Reshaping a nanobody against an anti-sigma factor antagonist

The target was an anti-sigma factor antagonist: MIEFESRTTDEGVAVVRPAGRLNMVAAPRLRELLRDVVDGGTTCVVVDLSATDFIDSSGLGALIAGLKAARQAGGDLRIAQPTEQVETVLALTNLNRVLRTHDSVDAAFDGR

The starting binder was a nanobody: EVQLVESGGGVVQPGRSLRLSCAASGFTISSAWMHWVRQAPGKGLEWIGNIFPQGRIDYNPSLKSLVTISRDDSTNTLYLQMNSLRAEDTAIYYCARTYFDDDYDDFDEYWGKGTLVTVSS

Predicted starting complex, target first:
Amino acid sequence: MIEFESRTTDEGVAVVRPAGRLNMVAAPRLRELLRDVVDGGTTCVVVDLSATDFIDSSGLGALIAGLKAARQAGGDLRIAQPTEQVETVLALTNLNRVLRTHDSVDAAFDGR
Amino acid sequence: EVQLVESGGGVVQPGRSLRLSCAASGFTISSAWMHWVRQAPGKGLEWIGNIFPQGRIDYNPSLKSLVTISRDDSTNTLYLQMNSLRAEDTAIYYCARTYFDDDYDDFDEYWGKGTLVTVSS
């Protein structure tokens, strides 16, 4: 079963951390959580993928939906600490051109 | 119009094998991500696996030894081979398609109606 951790930093950045597999069963909850964060007024979002050991197109779809919502609200959604499988999937789908990736959560919005 | 039609379900004895088919129309099956998902009676959805447009296949690790996903581009059909079936494999089996458009503006998700597999002595 996948778990989600969520927090907001002192700088007003939402950090969402999925722990487990972002497959077609799990992705709808991530999509809803990201929408809720943005609708709640936090428009700069980091998805910490350090505990995400699998992602498929449904998980990617949830990330893209969150990215679109954040950008429409004037912010952005960025990826931190992707695992090897996640990096491979981002490269295979060319979504590494759209989803900015970072080595750490704290640095994801340093250069805005 | 995108359509996904699963077939091949039915009643099967434990220990037997069964192959499910998903006939796709309205799109080229190799242009999209194709998935198998199942739902046992009274349970939540369980992801079985998927196949990438480029042909890479990923499985639920708990099912990997029991299932094989394949795709026949010439008949536009997705397959799920299931072996050594057990009573707990009784479920409705769904074929699903996910797709991004060229500029990643939209994400589309389509599900078939499912096909019932009952594993029973």

The target site combined loop residues, including Met24, Phe54 and Asp56, with helices bearing small residues (Ser57, Ser58, Gly61), hydrophobic ones (Val89, Leu92, Leu95, Val98) and positively charged Lys68. All structures and effects reported here were computed rather than measured. Numbering runs sequentially along each chain, not by an antibody scheme. Each variant carried substitutions in the binder and was compared with the parent sequence, the best design up to that point.

The first variant was p.Arg56Ser + p.Thr98Val + p.Tyr104Arg. Arg56 had only grazed the target, Thr98 hydrogen-bonded to target Ser57, and Tyr104 to target Lys68 and Thr93. This variant was predicted to be the weaker binder. Its placement was uncertain, but lost hydrogen bonds may have contributed.

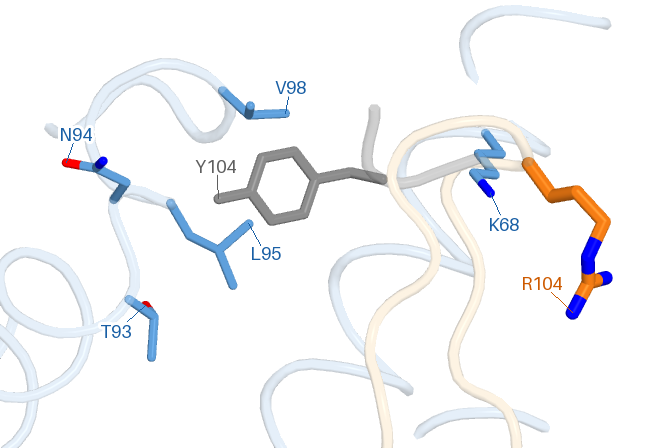
Binder p.Tyr104Arg (old side chain gray, new orange) on the earlier pose, with target Lys68, Thr93 and Leu95 in blue. Throughout, dashed lines are the polar contacts of just the one model drawn; some don't hold up in repeat predictions, and the text doesn't count them.

In CDR3, p.Phe107Asp replaced a ring lying against target Ser57, Ser58 and Gly61. Predicted binding went down. No reliable pose emerged, though a short, charged side chain plausibly covered this patch poorly.

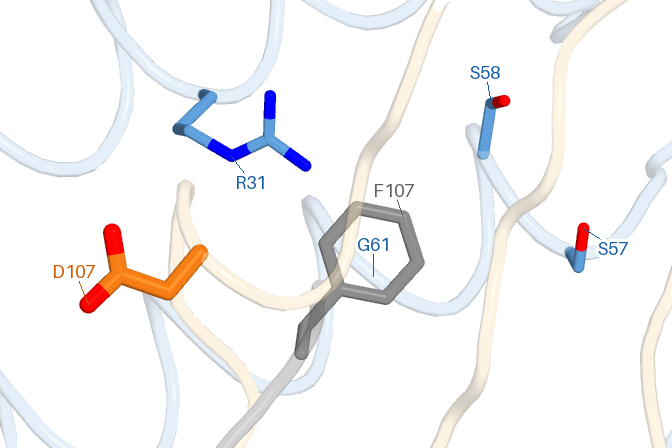
Binder p.Phe107Asp on the earlier pose, with target Ser57, Ser58 and Gly61.

Next, p.Trp33Ser + p.Asp105Lys + p.Phe107Asp repeated that substitution alongside two others. Trp33 had touched target Asp56, Ser57, Leu60 and Thr93, and Asp105 made a backbone hydrogen bond to target Lys68. For modelled binding, the set was detrimental. The complex was poorly defined, perhaps because two aromatic contacts went at once.

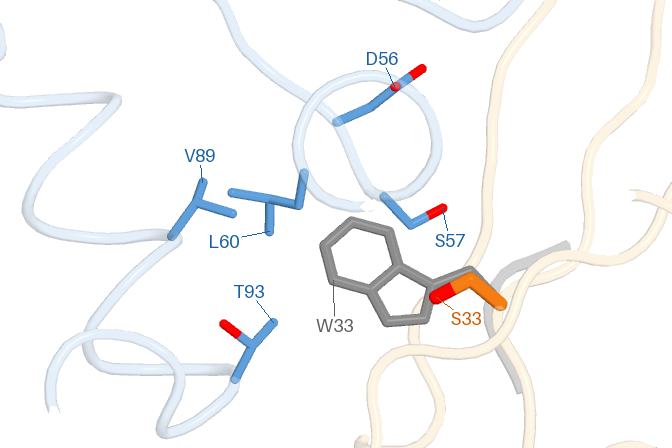
Binder p.Trp33Ser with target Asp56, Ser57 and Leu60.

In p.His35Tyr + p.Ala96Asp + p.Phe100His, the first two positions had contacted target Met24, while Phe100 covered target Leu60, Gly61, Ile64 and Leu95. The computed call was a loss. There was no dependable structure, but added charge and polarity probably suited these hydrophobic neighbours badly.

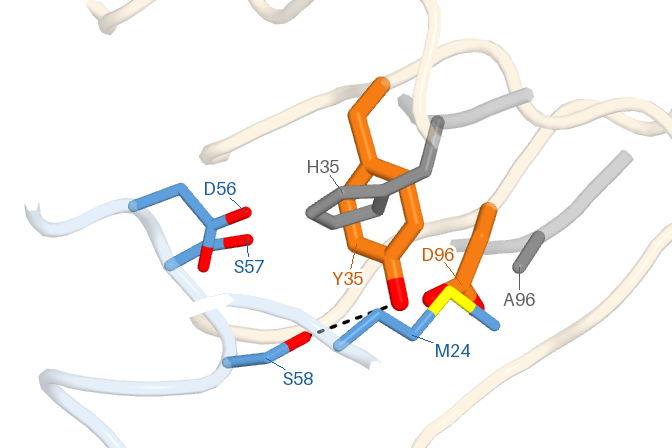
Binder p.His35Tyr + p.Ala96Asp with target Met24, Asp56 and Ser57.

With p.Gln54Ile + p.Ala96Tyr + p.Glu109Ile, the changes fell on Gln54, which skimmed target Leu92, and on two neighbours of target Met24. The variant was expected to bind more weakly than the parent sequence. It could not be placed reliably; crowding at position 96 was one possible cause.

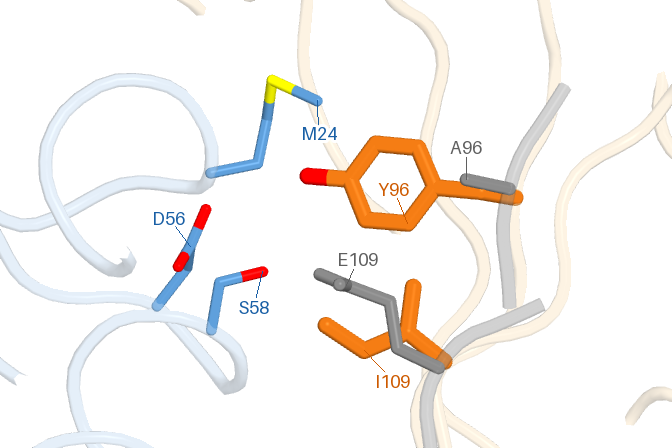
Binder p.Ala96Tyr + p.Glu109Ile with target Met24, Asp56 and Ser58.

On its own, p.Trp33Leu changed the CDR1 ring spanning target Asp56, Ser57, Leu60 and Thr93. Predicted binding fell. The pose was unclear, but hydrophobicity alone apparently could not replace tryptophan's broad, flat surface.

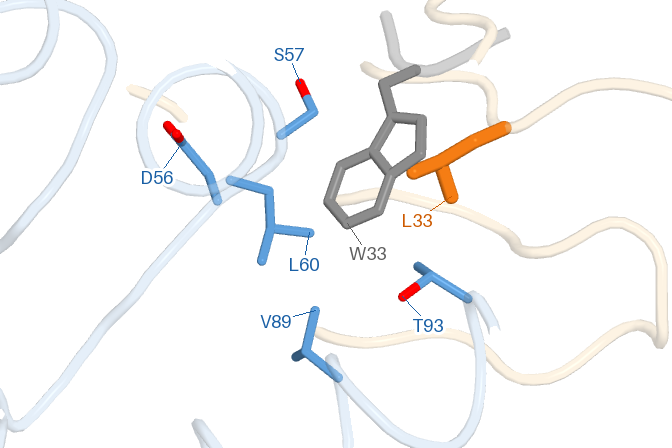
Binder p.Trp33Leu with target Ser57, Leu60 and Thr93.

The variant p.Trp33Tyr + p.Phe100Asn + p.Asp105Arg altered that same ring, the phenylalanine over target Leu60 and the backbone partner of target Lys68. The combination harmed modelled binding and gave no trustworthy pose. Lost hydrophobic surface or repulsion from target Lys68 could have been responsible.

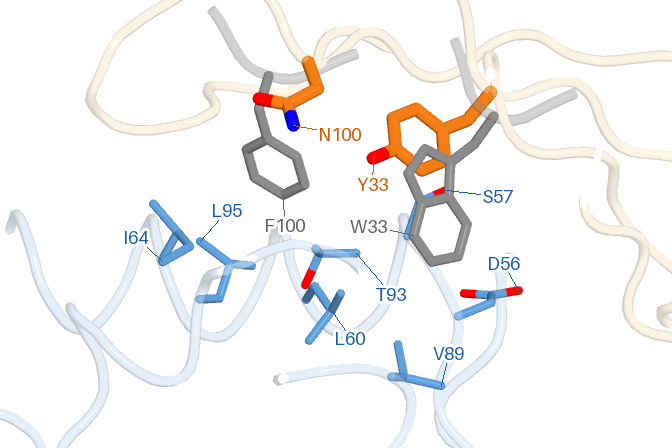
Binder p.Trp33Tyr + p.Phe100Asn with target Ser57, Leu60 and Leu95.

Then p.Phe107Tyr + p.Glu109Trp changed residues resting on target Ser58 and Met24, respectively. The prediction was a loss of binding. Without a credible pose, contacts could not explain it, and the starting design remained the parent sequence.

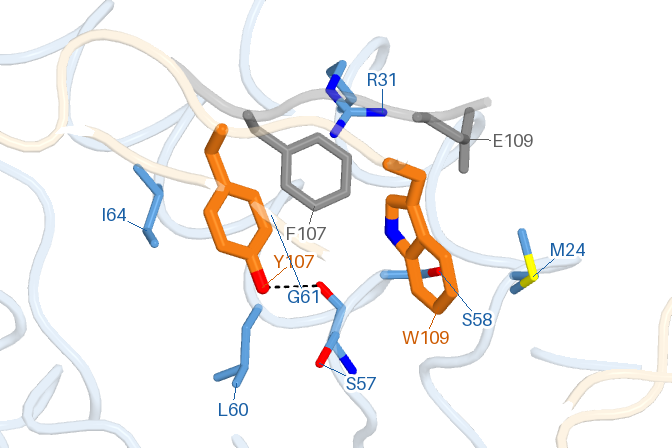
Binder p.Phe107Tyr + p.Glu109Trp with target Met24, Ser58 and Gly61.

In CDR2, p.Phe52Trp enlarged a ring that sat against target Val89 and Leu92. This variant was predicted to be a far stronger binder and became the parent sequence. Trp52 kept both contacts and reached target Thr93, although binder Trp33 lost touch with Thr93 and binder Phe107 with target Ser57. The larger ring probably covered this mostly hydrophobic helix face more fully.

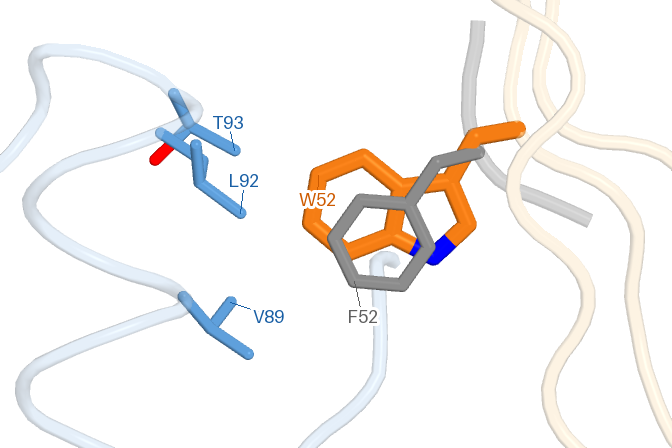
Binder p.Phe52Trp with target Val89, Leu92 and Thr93.

On this background, p.Phe107Asn replaced the ring now touching target Arg31, Ser58 and Gly61. Computed binding dropped sharply. Asn107 made no lasting contact, and binder Asp105 lost its backbone bond to target Lys68, suggesting that the ring had also steadied the surrounding loop.

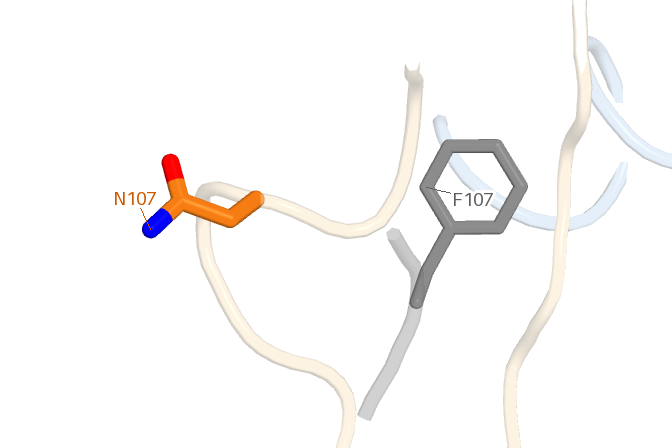
Binder p.Phe107Asn, with the earlier binder laid onto the new pose.

Three rings changed in p.Trp33His + p.Trp52Leu + p.Phe107His; their target partners had included Ser57, Leu92 and Gly61, respectively. For predicted binding, this was severely detrimental. No clear pose formed, and the smaller side chains probably left too little surface in contact.

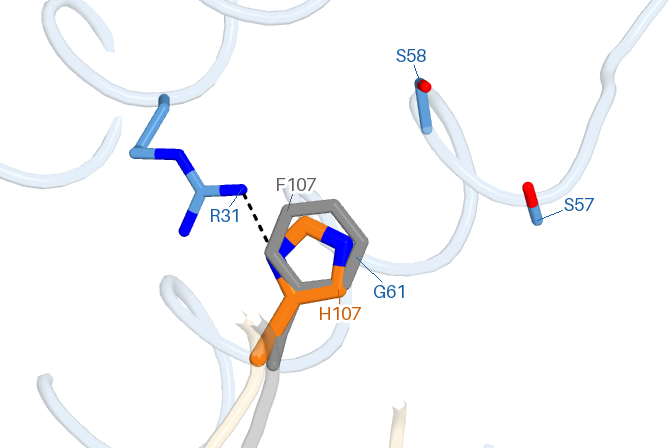
Binder p.Phe107His with target Arg31, Ser58 and Gly61.

In p.Asn50Tyr + p.Phe107Tyr, Asn50 had only brushed target Asp56, while Phe107 lay on target Arg31, Ser58 and Gly61. The computed call was a gain, and both substitutions were kept. Tyr50 settled against target Asp56 and Ser57, and Tyr107 retained the ring's contacts while hydrogen-bonding to Ser58. Either or both could have helped.

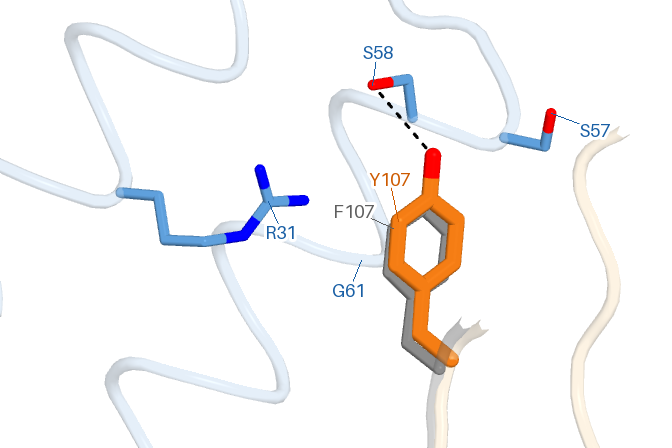
Binder p.Phe107Tyr with target Arg31, Ser58 and Gly61.

Within CDR3 came p.Asp101Ser + p.Tyr104Leu + p.Asp105Trp. Asp101 had no consistent partner, Tyr104 touched target Leu95 and bonded to the backbone of target Thr93, and Asp105 had its backbone bond to target Lys68. The variant was modelled as the stronger binder and became the parent sequence. Ser101 stayed free, while Leu104 met target Asn94, Leu95 and Val98. Trp105 kept the backbone bond and spread over target Leu67, Lys68, Arg71 and Val98. Added nonpolar contact probably outweighed the lost tyrosine bond.

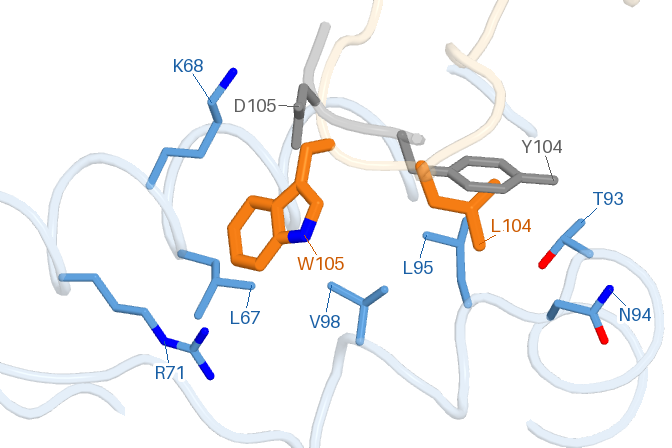
Binder p.Tyr104Leu + p.Asp105Trp with target Lys68, Arg71, Leu95 and Val98.

The single substitution p.Trp105Gln exchanged that new ring over target Leu67, Lys68, Arg71 and Val98 for an amide. Predicted binding went down steeply. Gln105 merely skimmed target Ile64, Lys68 and Val98, which suggested that the tryptophan's packing mattered, perhaps partly against the long carbon stems of lysine and arginine.

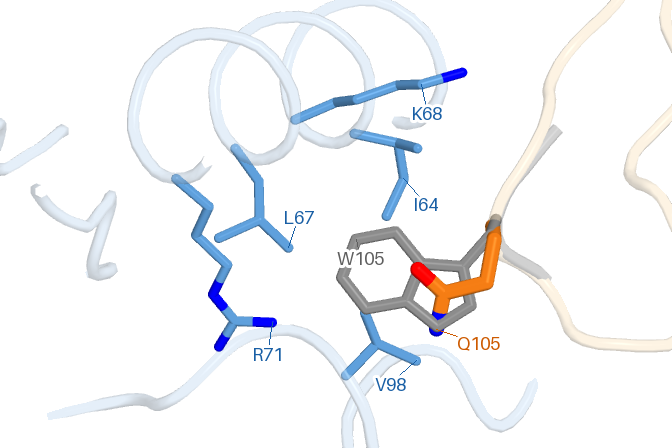
Binder p.Trp105Gln with target Leu67, Lys68, Arg71 and Val98.

Before p.His35Trp + p.Tyr50Asn + p.Leu104Met, His35 touched target Met24 and hydrogen-bonded to target Ser57, Tyr50 rested on target Asp56 and Ser57, and Leu104 sat by target Leu95. The set was very damaging to modelled binding. The pose was unreliable, leaving bulk at position 35 and the missing Tyr50 ring as possible causes.

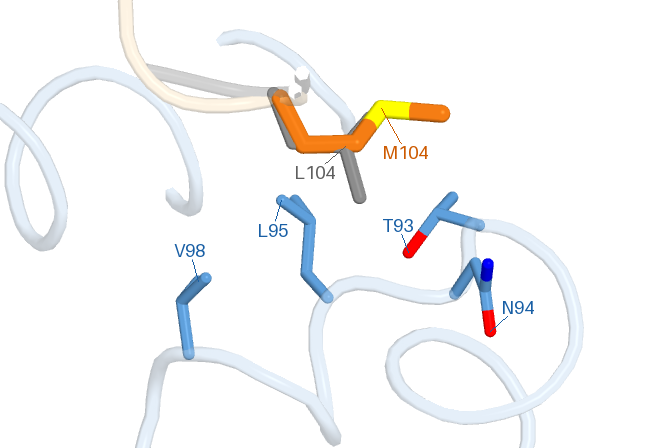
Binder p.Leu104Met with target Asn94, Leu95 and Val98.

A related variant, p.Trp33Gln + p.His35Phe + p.Leu104Met, changed two of those positions plus Trp33, then against target Ser57 and Thr93. The prediction was a large loss, with no convincing pose. Phenylalanine could not have kept histidine's hydrogen bond, but no single cause was isolated.

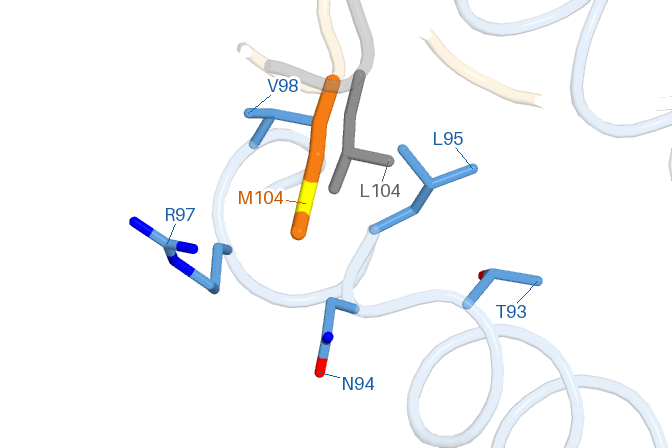
Binder p.Leu104Met with target Leu95, Arg97 and Val98.

In p.Pro53Phe + p.Tyr107Phe, the proline had lacked a stable contact and the tyrosine had bonded to target Ser58. This was predicted to be a much weaker binder. Phe53 grazed target Leu92, Phe107 packed without the bond, and binder His35 and Trp47 lost their bonds to target Ser57 and Asp56. The missing hydroxyl or a reshaped CDR2 might have been responsible.

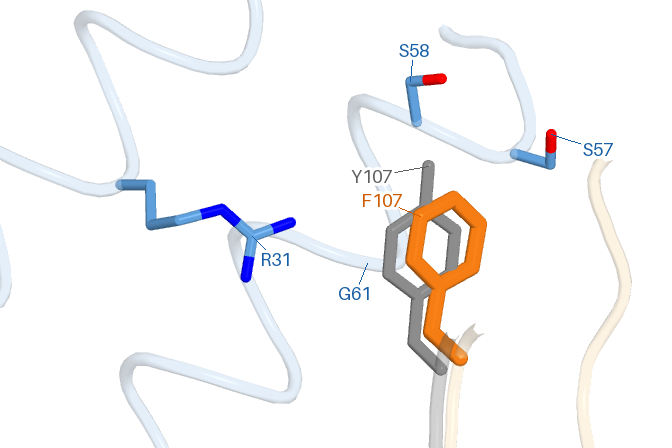
Binder p.Tyr107Phe with target Ser57, Ser58 and Gly61.

The pair p.His35Arg + p.Ala96Phe enlarged two residues touching target Met24. Computed binding fell a long way, even though Arg35 formed a salt bridge with target Asp56 and bonded to target Ser57 and Ser58. Both positions left Met24, and binder Trp47 and Pro61 lost contacts, so the bulkier pair may have shifted the framework.

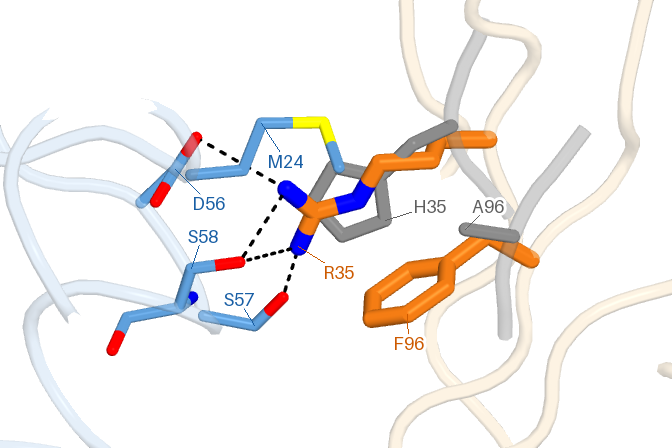
Binder p.His35Arg + p.Ala96Phe with target Met24, Asp56, Ser57 and Ser58.

With p.His35Phe + p.Thr98Leu + p.Asp106Tyr, the changes fell on two hydrogen-bond partners of target Ser57 and on Asp106, which formed a salt bridge with target Lys68. For expected binding, this was strongly detrimental. The placement was uncertain, but removing three polar interactions was a likely reason.

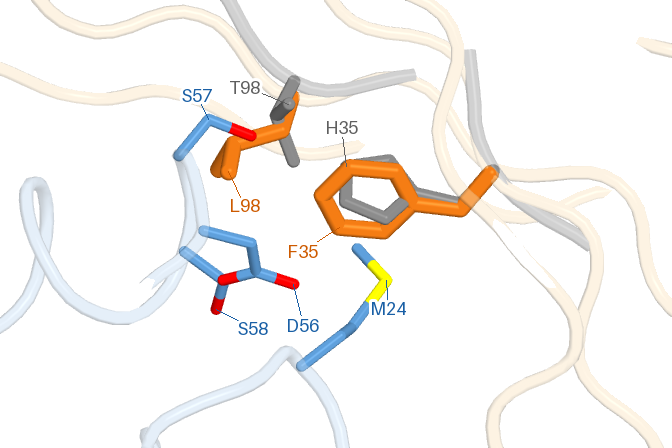
Binder p.His35Phe + p.Thr98Leu on the earlier pose, with target Met24 and Ser57.

The best design carried p.Asn50Tyr + p.Phe52Trp + p.Asp101Ser + p.Tyr104Leu + p.Asp105Trp + p.Phe107Tyr. It had a confidently modelled interface and was predicted to bind far better than the start.

Its sequence was: EVQLVESGGGVVQPGRSLRLSCAASGFTISSAWMHWVRQAPGKGLEWIGYIWPQGRIDYNPSLKSLVTISRDDSTNTLYLQMNSLRAEDTAIYYCARTYFSDDLWDYDEYWGKGTLVTVSS

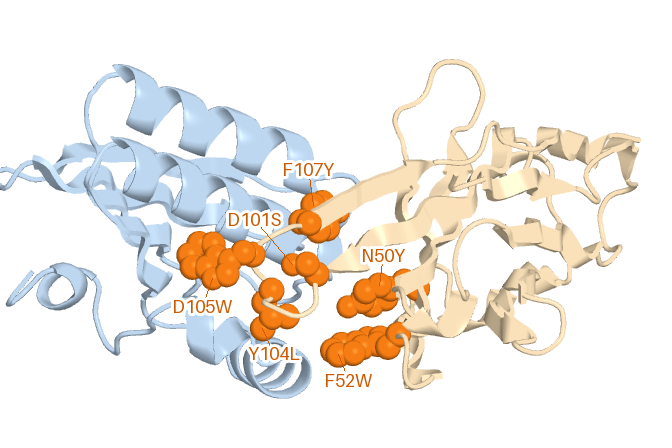
The final complex, with the target pale blue, the binder pale orange and the substituted side chains as orange spheres.

The predictions favored broad aromatic side chains on this target's helices. The clearest evidence came from single substitutions in the binder: tryptophan at 52 against target Val89, Leu92 and Thr93, tryptophan at 105 beside target Lys68 and Arg71, tryptophan at 33 by target Ser57, and a ring at 107 over target Ser58 and Gly61. The choice of tyrosine at 50 and 107, and of leucine at 104, was supported only in combination.

More tentatively, they favored keeping binder His35 and Thr98 as hydrogen-bond partners for target Ser57, binder Asp106 opposite target Lys68, and binder Phe100 on target Leu60 and Leu95. They argued against swapping the contact rings for smaller or more polar residues that lacked their surface, and against adding bulk or charge at binder positions 35 and 96 around target Met24, where even a variant with a new salt bridge was predicted to bind far worse.